Fitting an antibody to a cyanobacterial single-stranded DNA-binding protein

A surface that mixes charged and aromatic side chains poses an awkward problem: a binder must cover the rings without burying a charge that has no partner. This site on a single-stranded DNA-binding protein from Cyanobacteriota was such a surface, formed mostly by strands. Every structure here, and every verdict on whether a mutation helped, hurt or made no difference, came from computation rather than measurement.

Target sequence: MGLNVVHLVGRVGGDPEVRYFESGSVKCRLTLAVNRPSKDDQPDWFNLEIWGKTAQVAADYVRKGTLLGIKGSLKFDRWQDRNTGVDRSSPIILVERMDILSSKRDTDPNAVPAGYVPEI

Starting antibody Fv: VH: QVQLVQSGAEVKKPGSSVKVSCKASGYTFTIYDMNWVRQAPGQGLEYLGIIDSDYGATNYNEKFKGRVTITADKSTSTAYMELSSLRSEDTAVYYCARDRFWQLIGGENFDVWGQGTMVTVSS VL: DVVMTQSPLSLPVTLGQPASISCRSSQSLLDDEDNTKLYWFQQRPGQSPRRLIYQVSNRDSGVPDRFSGSGSGTDFTLKISRVEAEDVGVYYCMQMVQLPITFGQGTKLEIK

Here is the predicted structure of the unmutated complex.
Amino acid sequence: MGLNVVHLVGRVGGDPEVRYFESGSVKCRLTLAVNRPSKDDQPDWFNLEIWGKTAQVAADYVRKGTLLGIKGSLKFDRWQDRNTGVDRSSPIILVERMDILSSKRDTDPNAVPAGYVPEI
Amino acid sequence: QVQLVQSGAEVKKPGSSVKVSCKASGYTFTIYDMNWVRQAPGQGLEYLGIIDSDYGATNYNEKFKGRVTITADKSTSTAYMELSSLRSEDTAVYYCARDRFWQLIGGENFDVWGQGTMVTVSS
Amino acid sequence: DVVMTQSPLSLPVTLGQPASISCRSSQSLLDDEDNTKLYWFQQRPGQSPRRLIYQVSNRDSGVPDRFSGSGSGTDFTLKISRVEAEDVGVYYCMQMVQLPITFGQGTKLEIK
């Protein structure tokens, strides 16, 4: 048993990117803006990777501005920058559980800050 | 630096199978998906399918479903495409090309292609 | 499947003159806001395809600035401001909005 657990609640930064693979394998990418308790207007941005039935639910129901709760684990994609040769990494939340906390009617795309998260 | 190196040309009889390899170097194999594309002589590009090189999930162009199998070996950073029940119209150059699902981090989609593998199907 | 239609399919051009290639998709290629998954490739005779333009208008490293891409929605254009002898080859547009990935038929650029 590992101690790699992340729980987040936030608003989705853009409509899902989805790829459909054979045998019901579905991969979904989302970005999530998580507000901090401080008075800073800038959220923390997270990259979510979702597989399987949860990814299909995301594809069907999640939109920019959806309020989403997730439980997952933190992993890092690591590569070398093709132009500079510098080692790079990107934190990815591998989602295990997802709760949609807003209805389709209550989703507010304007609640998501402009210029949502680029990859690191 | 980043390279996709494919196996050599093959001559095959109708009804047989061919397996083409694509070895990746200079980047982390498992963070990119691998695509396969072919080109018949004098013709355009035709998509075969994709594999997620980490999880092994695949999607095949419906035209080739039942005949194409795409696999990946993480330990050797090598993807494979196997086409069965070969016909003369399968004569083509077969290419691999890398793709990254997290496309917002830069243009790493179909930015690197293999050199191509000529597969000739004749009696 | 998203159908990609190029025109013209054959493009003879005089050296030093401009060239323009059109690519039309059967459905919108807009994805996450302005992140449109439309790409252009050049294939010189006897070579693998080479990416020229990613996400509509971004030139790859090492691609001359005489190449430019534009468009939105379903209509996209690749332009070459002054054709040089090395530009001979076949040009393809490609969409990545959904699987299967699909290519235009190709536009063969030739020097008159």

Numbering runs sequentially along each chain. Antibody residues are labelled heavy or light, and all others belong to the target. Each trial was built on and compared with the baseline, the best design up to that point.

Trial 1 combined heavy W102→F and heavy E108→N in CDR-H3. The tryptophan had rested against target R29, N47, L48, E49 and I92, while the glutamate grazed W79 and R82. The pair was predicted to be severely damaging. No reliable binding geometry emerged, so neither mutation could be singled out.

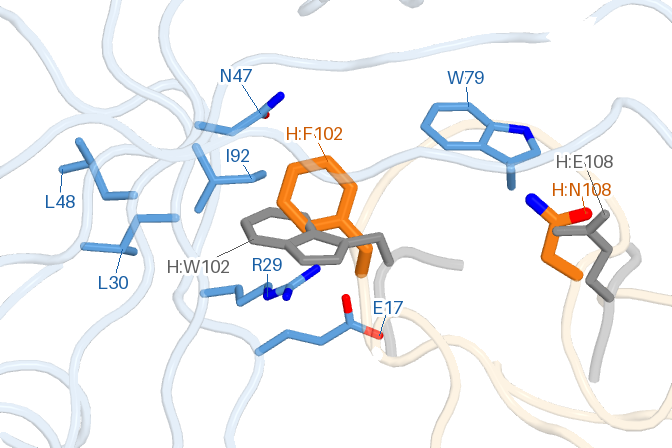
Heavy W102→F and heavy E108→N near target R29, N47 and W79, with old side chains gray, new ones orange and target residues blue. Only one of the repeated predictions is pictured each time, with dashes for its possible hydrogen bonds; a bond that most other predictions lack is treated as absent in the text.

In trial 2, heavy E108→Y accompanied light N35→L. The glutamate had only brushed target W79 and R82, as the asparagine had E17. The result was computed to be strongly unfavorable. The antibody could not be placed with confidence, a loss those faint contacts did not explain.

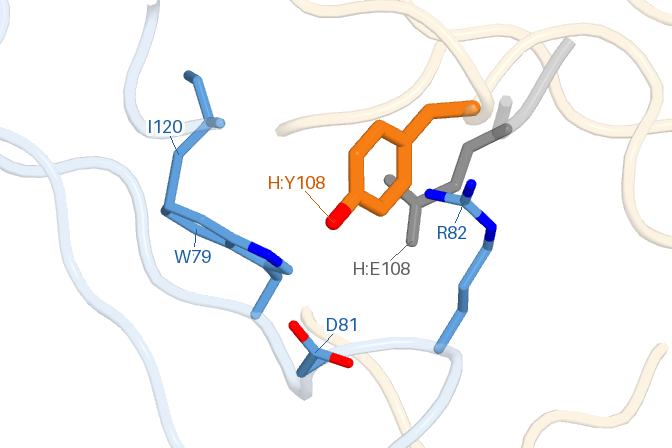
Heavy E108→Y with target W79, D81 and R82.

Trial 3 made heavy D52→Y and heavy I105→P. The CDR-H2 aspartate had formed a salt bridge with target K27 beside F21 and W51, and the CDR-H3 isoleucine had touched W79 and E119. These mutations were predicted to be highly damaging and left no dependable pose. Losing the charge pair or constraining the loop with proline could each have been responsible.

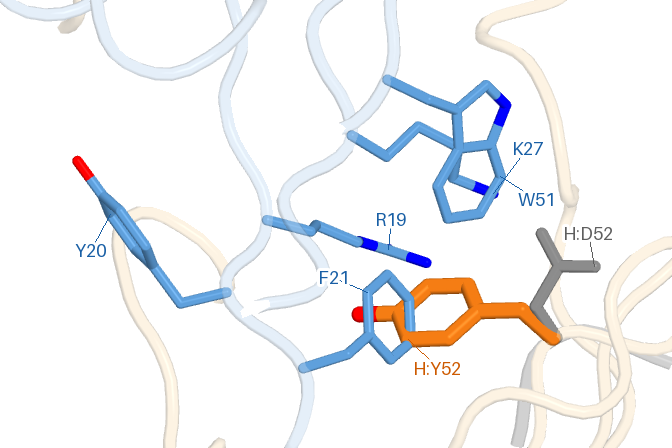
Heavy D52→Y, overlaid on the baseline pose, with target F21, K27 and W51.

Heavy R100→G and light D32→P formed trial 4. The arginine had leaned on target W79, and the aspartate had skimmed G14 and D15. The variant was computed to be unfavorable, and its placement was uncertain. Glycine loosens a backbone and proline restricts it, so either loop may have changed shape.

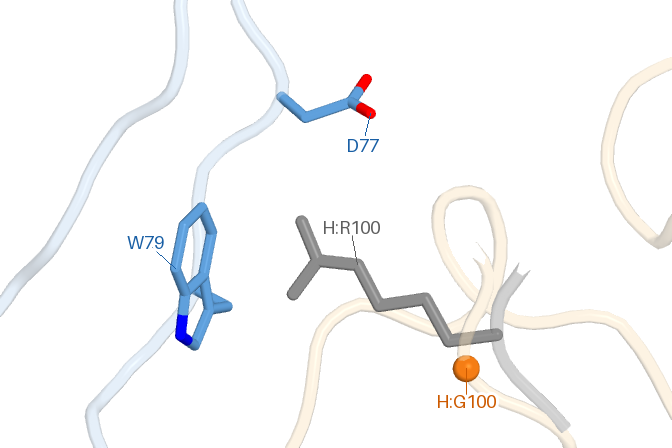
Heavy R100→G, overlaid on the baseline pose, with target D77 and W79.

Trial 5 tested heavy D33→W, replacing a CDR-H1 aspartate that paired with target R19 and K27. This single mutation was predicted to be very damaging. No convincing complex formed, probably because a bulky neutral ring fitted poorly against two positive side chains.

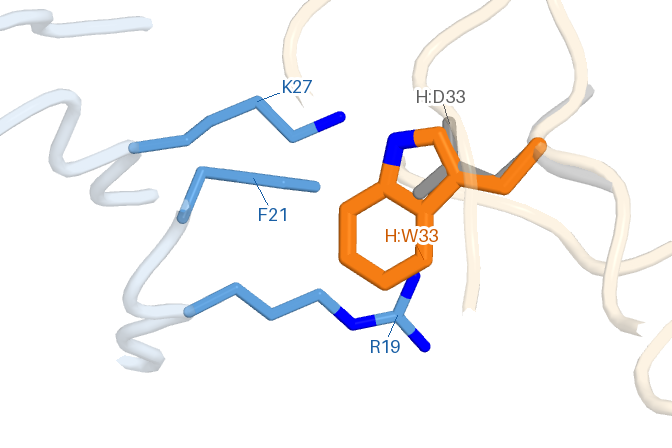
Heavy D33→W, overlaid on the baseline pose, with target R19, F21 and K27.

Trial 6 joined heavy W102→F to light D32→S, changing the tryptophan that reached from target R29 to I92 and the aspartate at the edge of D15. Predicted to be advantageous, the pair became the baseline. The phenylalanine settled against K27, R29 and E49, and the serine hydrogen-bonded to E17 and the D15 backbone, although heavy I105 left W79. A neutral hydroxyl plausibly suited this acidic patch better than a carboxylate, but the credit could not be divided.

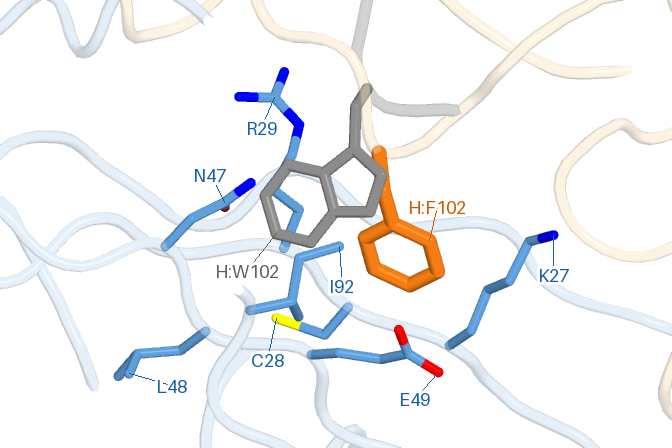
Heavy W102→F with target K27, R29, N47 and E49.

Trial 7 introduced heavy I31→V and light D31→Y. The isoleucine had covered target D77 and W79, while the aspartate sat near the similarly charged E17. Together they were computed to be unfavorable. The tyrosine lay against E17 and hydrogen-bonded to the V18 backbone, and heavy D54 gained a salt bridge to K75. However, the valine reached only D77 and heavy F102 lost E49, which may have outweighed those gains.

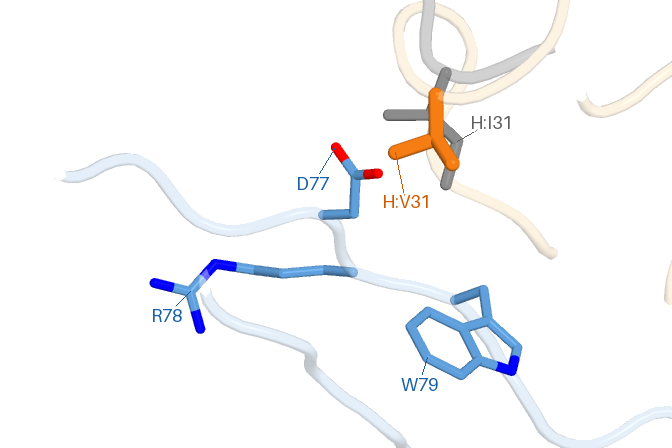
Heavy I31→V with target D77, R78 and W79.

In trial 8, light D31→Y came with heavy E108→N, removing the acid near target E17 and another that grazed W79 and Q80. This combination was predicted to be severely damaging. The tyrosine again engaged E17 and V18, but the asparagine found no lasting partner, the antibody shifted and heavy F102 lost E49. A good local contact apparently could not make up for the wider disturbance.

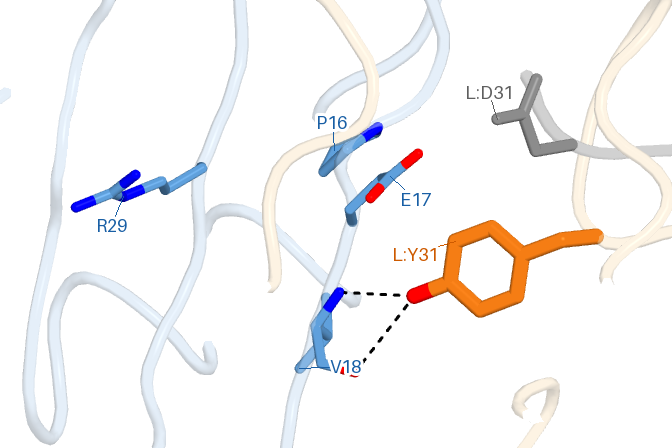
Light D31→Y with target P16, E17 and V18.

Trial 9 isolated heavy E108→N, at the fringe of target W79 and Q80. Alone, it was computed to be strongly unfavorable and yielded no trustworthy pose. It could therefore have accounted for much of the loss in trials 1 and 8, though the glutamate's sparse contacts did not show why.

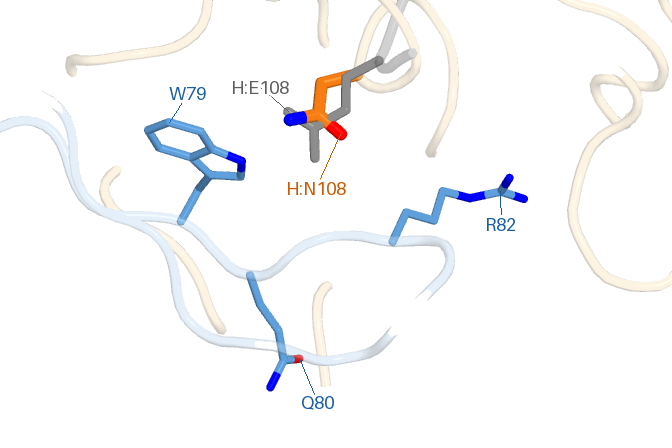
Heavy E108→N with target W79, Q80 and R82.

Trial 10 made heavy F110→E, at a CDR-H3 position with no consistent target contact. The mutation was predicted to be advantageous and was carried forward. The glutamate formed a salt bridge with target R82, and the antibody repositioned. Heavy T28 gained a hydrogen bond to the F76 backbone and heavy I31 reached R29 and K75, while heavy I31 and heavy R100 left W79, and heavy F101 left K27. The benefit could have come from the new charge or from a rearrangement allowed by removing the ring.

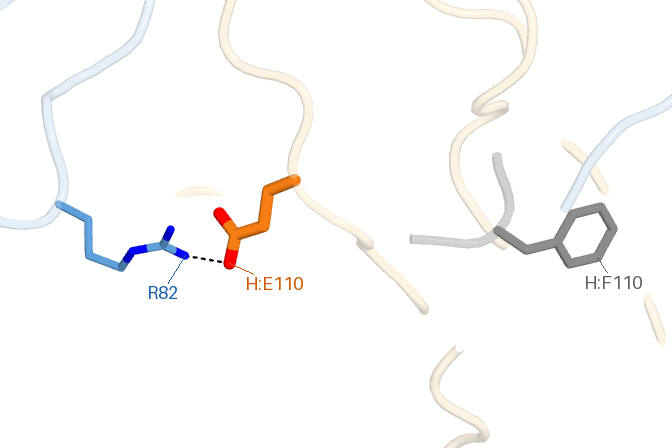
Heavy F110→E with target R82, the previous binder overlaid on the new pose.

Light Y39→R, in trial 11, altered a CDR-L1 residue that also lacked a regular target partner. It was computed to be highly unfavorable. The arginine found no partner either, and a new hydrogen bond from heavy E108 to target W79 did not explain the loss. The tyrosine may have supported the antibody's own structure.

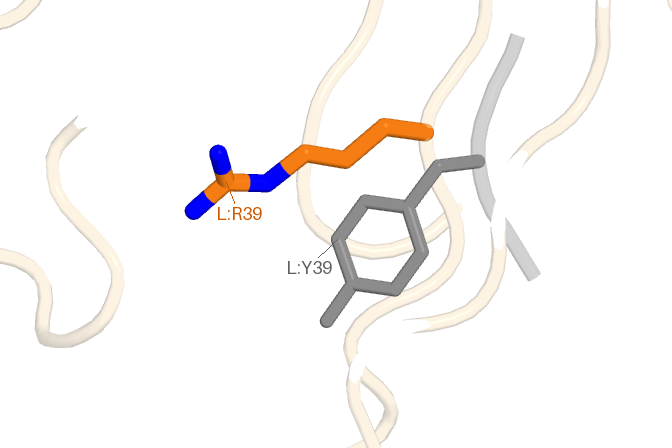
Light Y39→R, the previous binder overlaid on the new pose, with no target residue close enough to draw.

Trial 12 applied heavy E108→N and light D31→Y to the current baseline, where the glutamate rested on target W79 and the aspartate had no stable contact. The pair was computed to be favorable, and both mutations entered the baseline. The asparagine stayed on W79, the tyrosine met E17 and hydrogen-bonded to the V18 backbone, and the heavy Q103 backbone bonded to E17. Heavy D33 lost its salt bridge to R19, and heavy I105 its hydrogen bond to S90. Only heavy F110→E distinguished this variant from that of trial 8, so the altered pose had probably changed what these positions could accept.

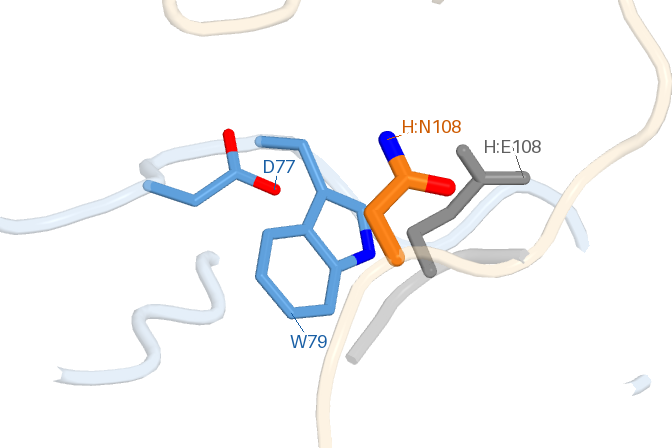
Heavy E108→N with target D77 and W79.

Trial 13 paired heavy N108→A with light L99→D. The asparagine had touched target W79, and the CDR-L3 leucine had lain along R19. The change was predicted to be damaging. The alanine kept W79 and added a backbone hydrogen bond to D77, but the aspartate merely brushed Y20, and heavy N59 and heavy Q103 lost hydrogen bonds. Heavy D33 did regain R19, yet nonpolar contact with that arginine may have mattered more.

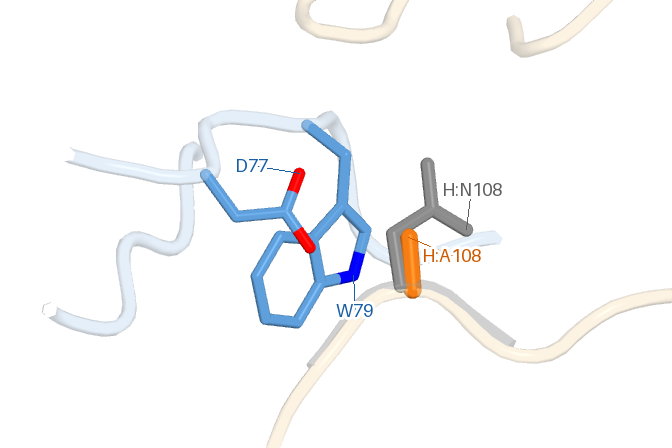
Heavy N108→A with target D77 and W79.

In trial 14, heavy E110→S replaced the glutamate paired with target R82. It was predicted to be tolerated, with no clear gain, so the baseline stood. The serine made no persistent contact, suggesting that the salt bridge was dispensable here and that trial 10 may have owed more to removing the phenylalanine.

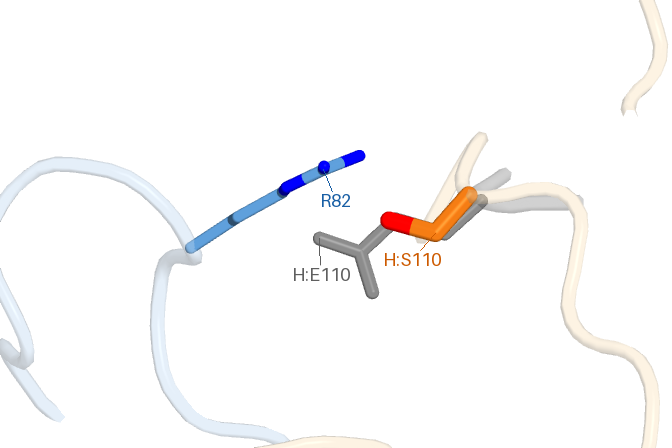
Heavy E110→S with target R82.

Trial 15 combined heavy T58→W and heavy F102→Q. The threonine had shared a backbone hydrogen bond with target E22, and the phenylalanine had contacted E17, R19, K27 and R29. Computed to be about neutral, the pair was not adopted. The tryptophan preserved the backbone bond and also leaned on E22, while the glutamine kept E17 and R29. Some neighboring contacts lapsed, so gains and losses may have cancelled.

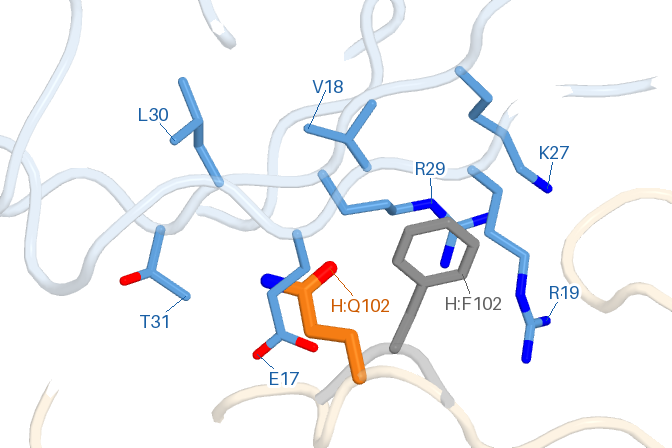
Heavy F102→Q with target E17, R19, K27 and R29.

The best design overall came from trial 12 and carried heavy W102→F, heavy E108→N, heavy F110→E, light D31→Y and light D32→S. It was predicted to be far more favorable than the start, with a confidently modelled interface.

Final sequence: VH: QVQLVQSGAEVKKPGSSVKVSCKASGYTFTIYDMNWVRQAPGQGLEYLGIIDSDYGATNYNEKFKGRVTITADKSTSTAYMELSSLRSEDTAVYYCARDRFFQLIGGNNEDVWGQGTMVTVSS VL: DVVMTQSPLSLPVTLGQPASISCRSSQSLLYSEDNTKLYWFQQRPGQSPRRLIYQVSNRDSGVPDRFSGSGSGTDFTLKISRVEAEDVGVYYCMQMVQLPITFGQGTKLEIK

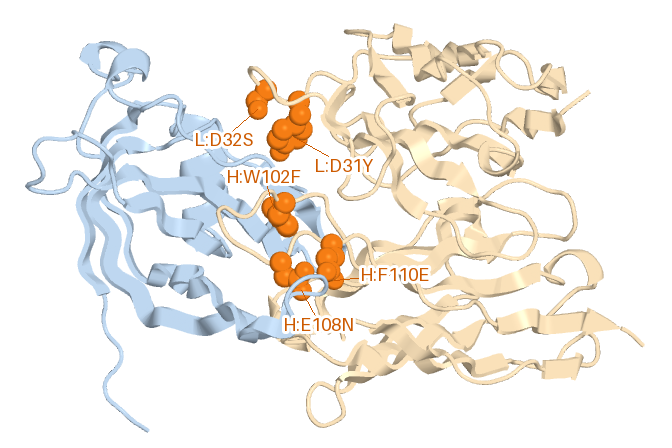
The whole final complex, with the target pale blue, the binder pale orange and side chains that differ from the start as orange spheres.

The predictions favored a binder with small acids at heavy D33, heavy D52 and heavy D99 facing target K27 and R19. Around them lay nonpolar contacts: heavy I31 against target K75 to D77, heavy Y55 on W51, and heavy F101 and light L99 on R19. Beside the acidic D15 and E17, the preferred design offered neutral hydroxyls at light Y31 and light S32 and a positive charge at light K37.

In CDR-H3, heavy position 102 accepted phenylalanine or glutamine in the combinations tried, and heavy position 110 accepted glutamate or serine. Asparagine suited heavy position 108 only after heavy F110 had been replaced. The predictions argued against large rings in place of the acids facing K27, against arginine at light position 39 and, less certainly, against new prolines or glycines in the binding loops.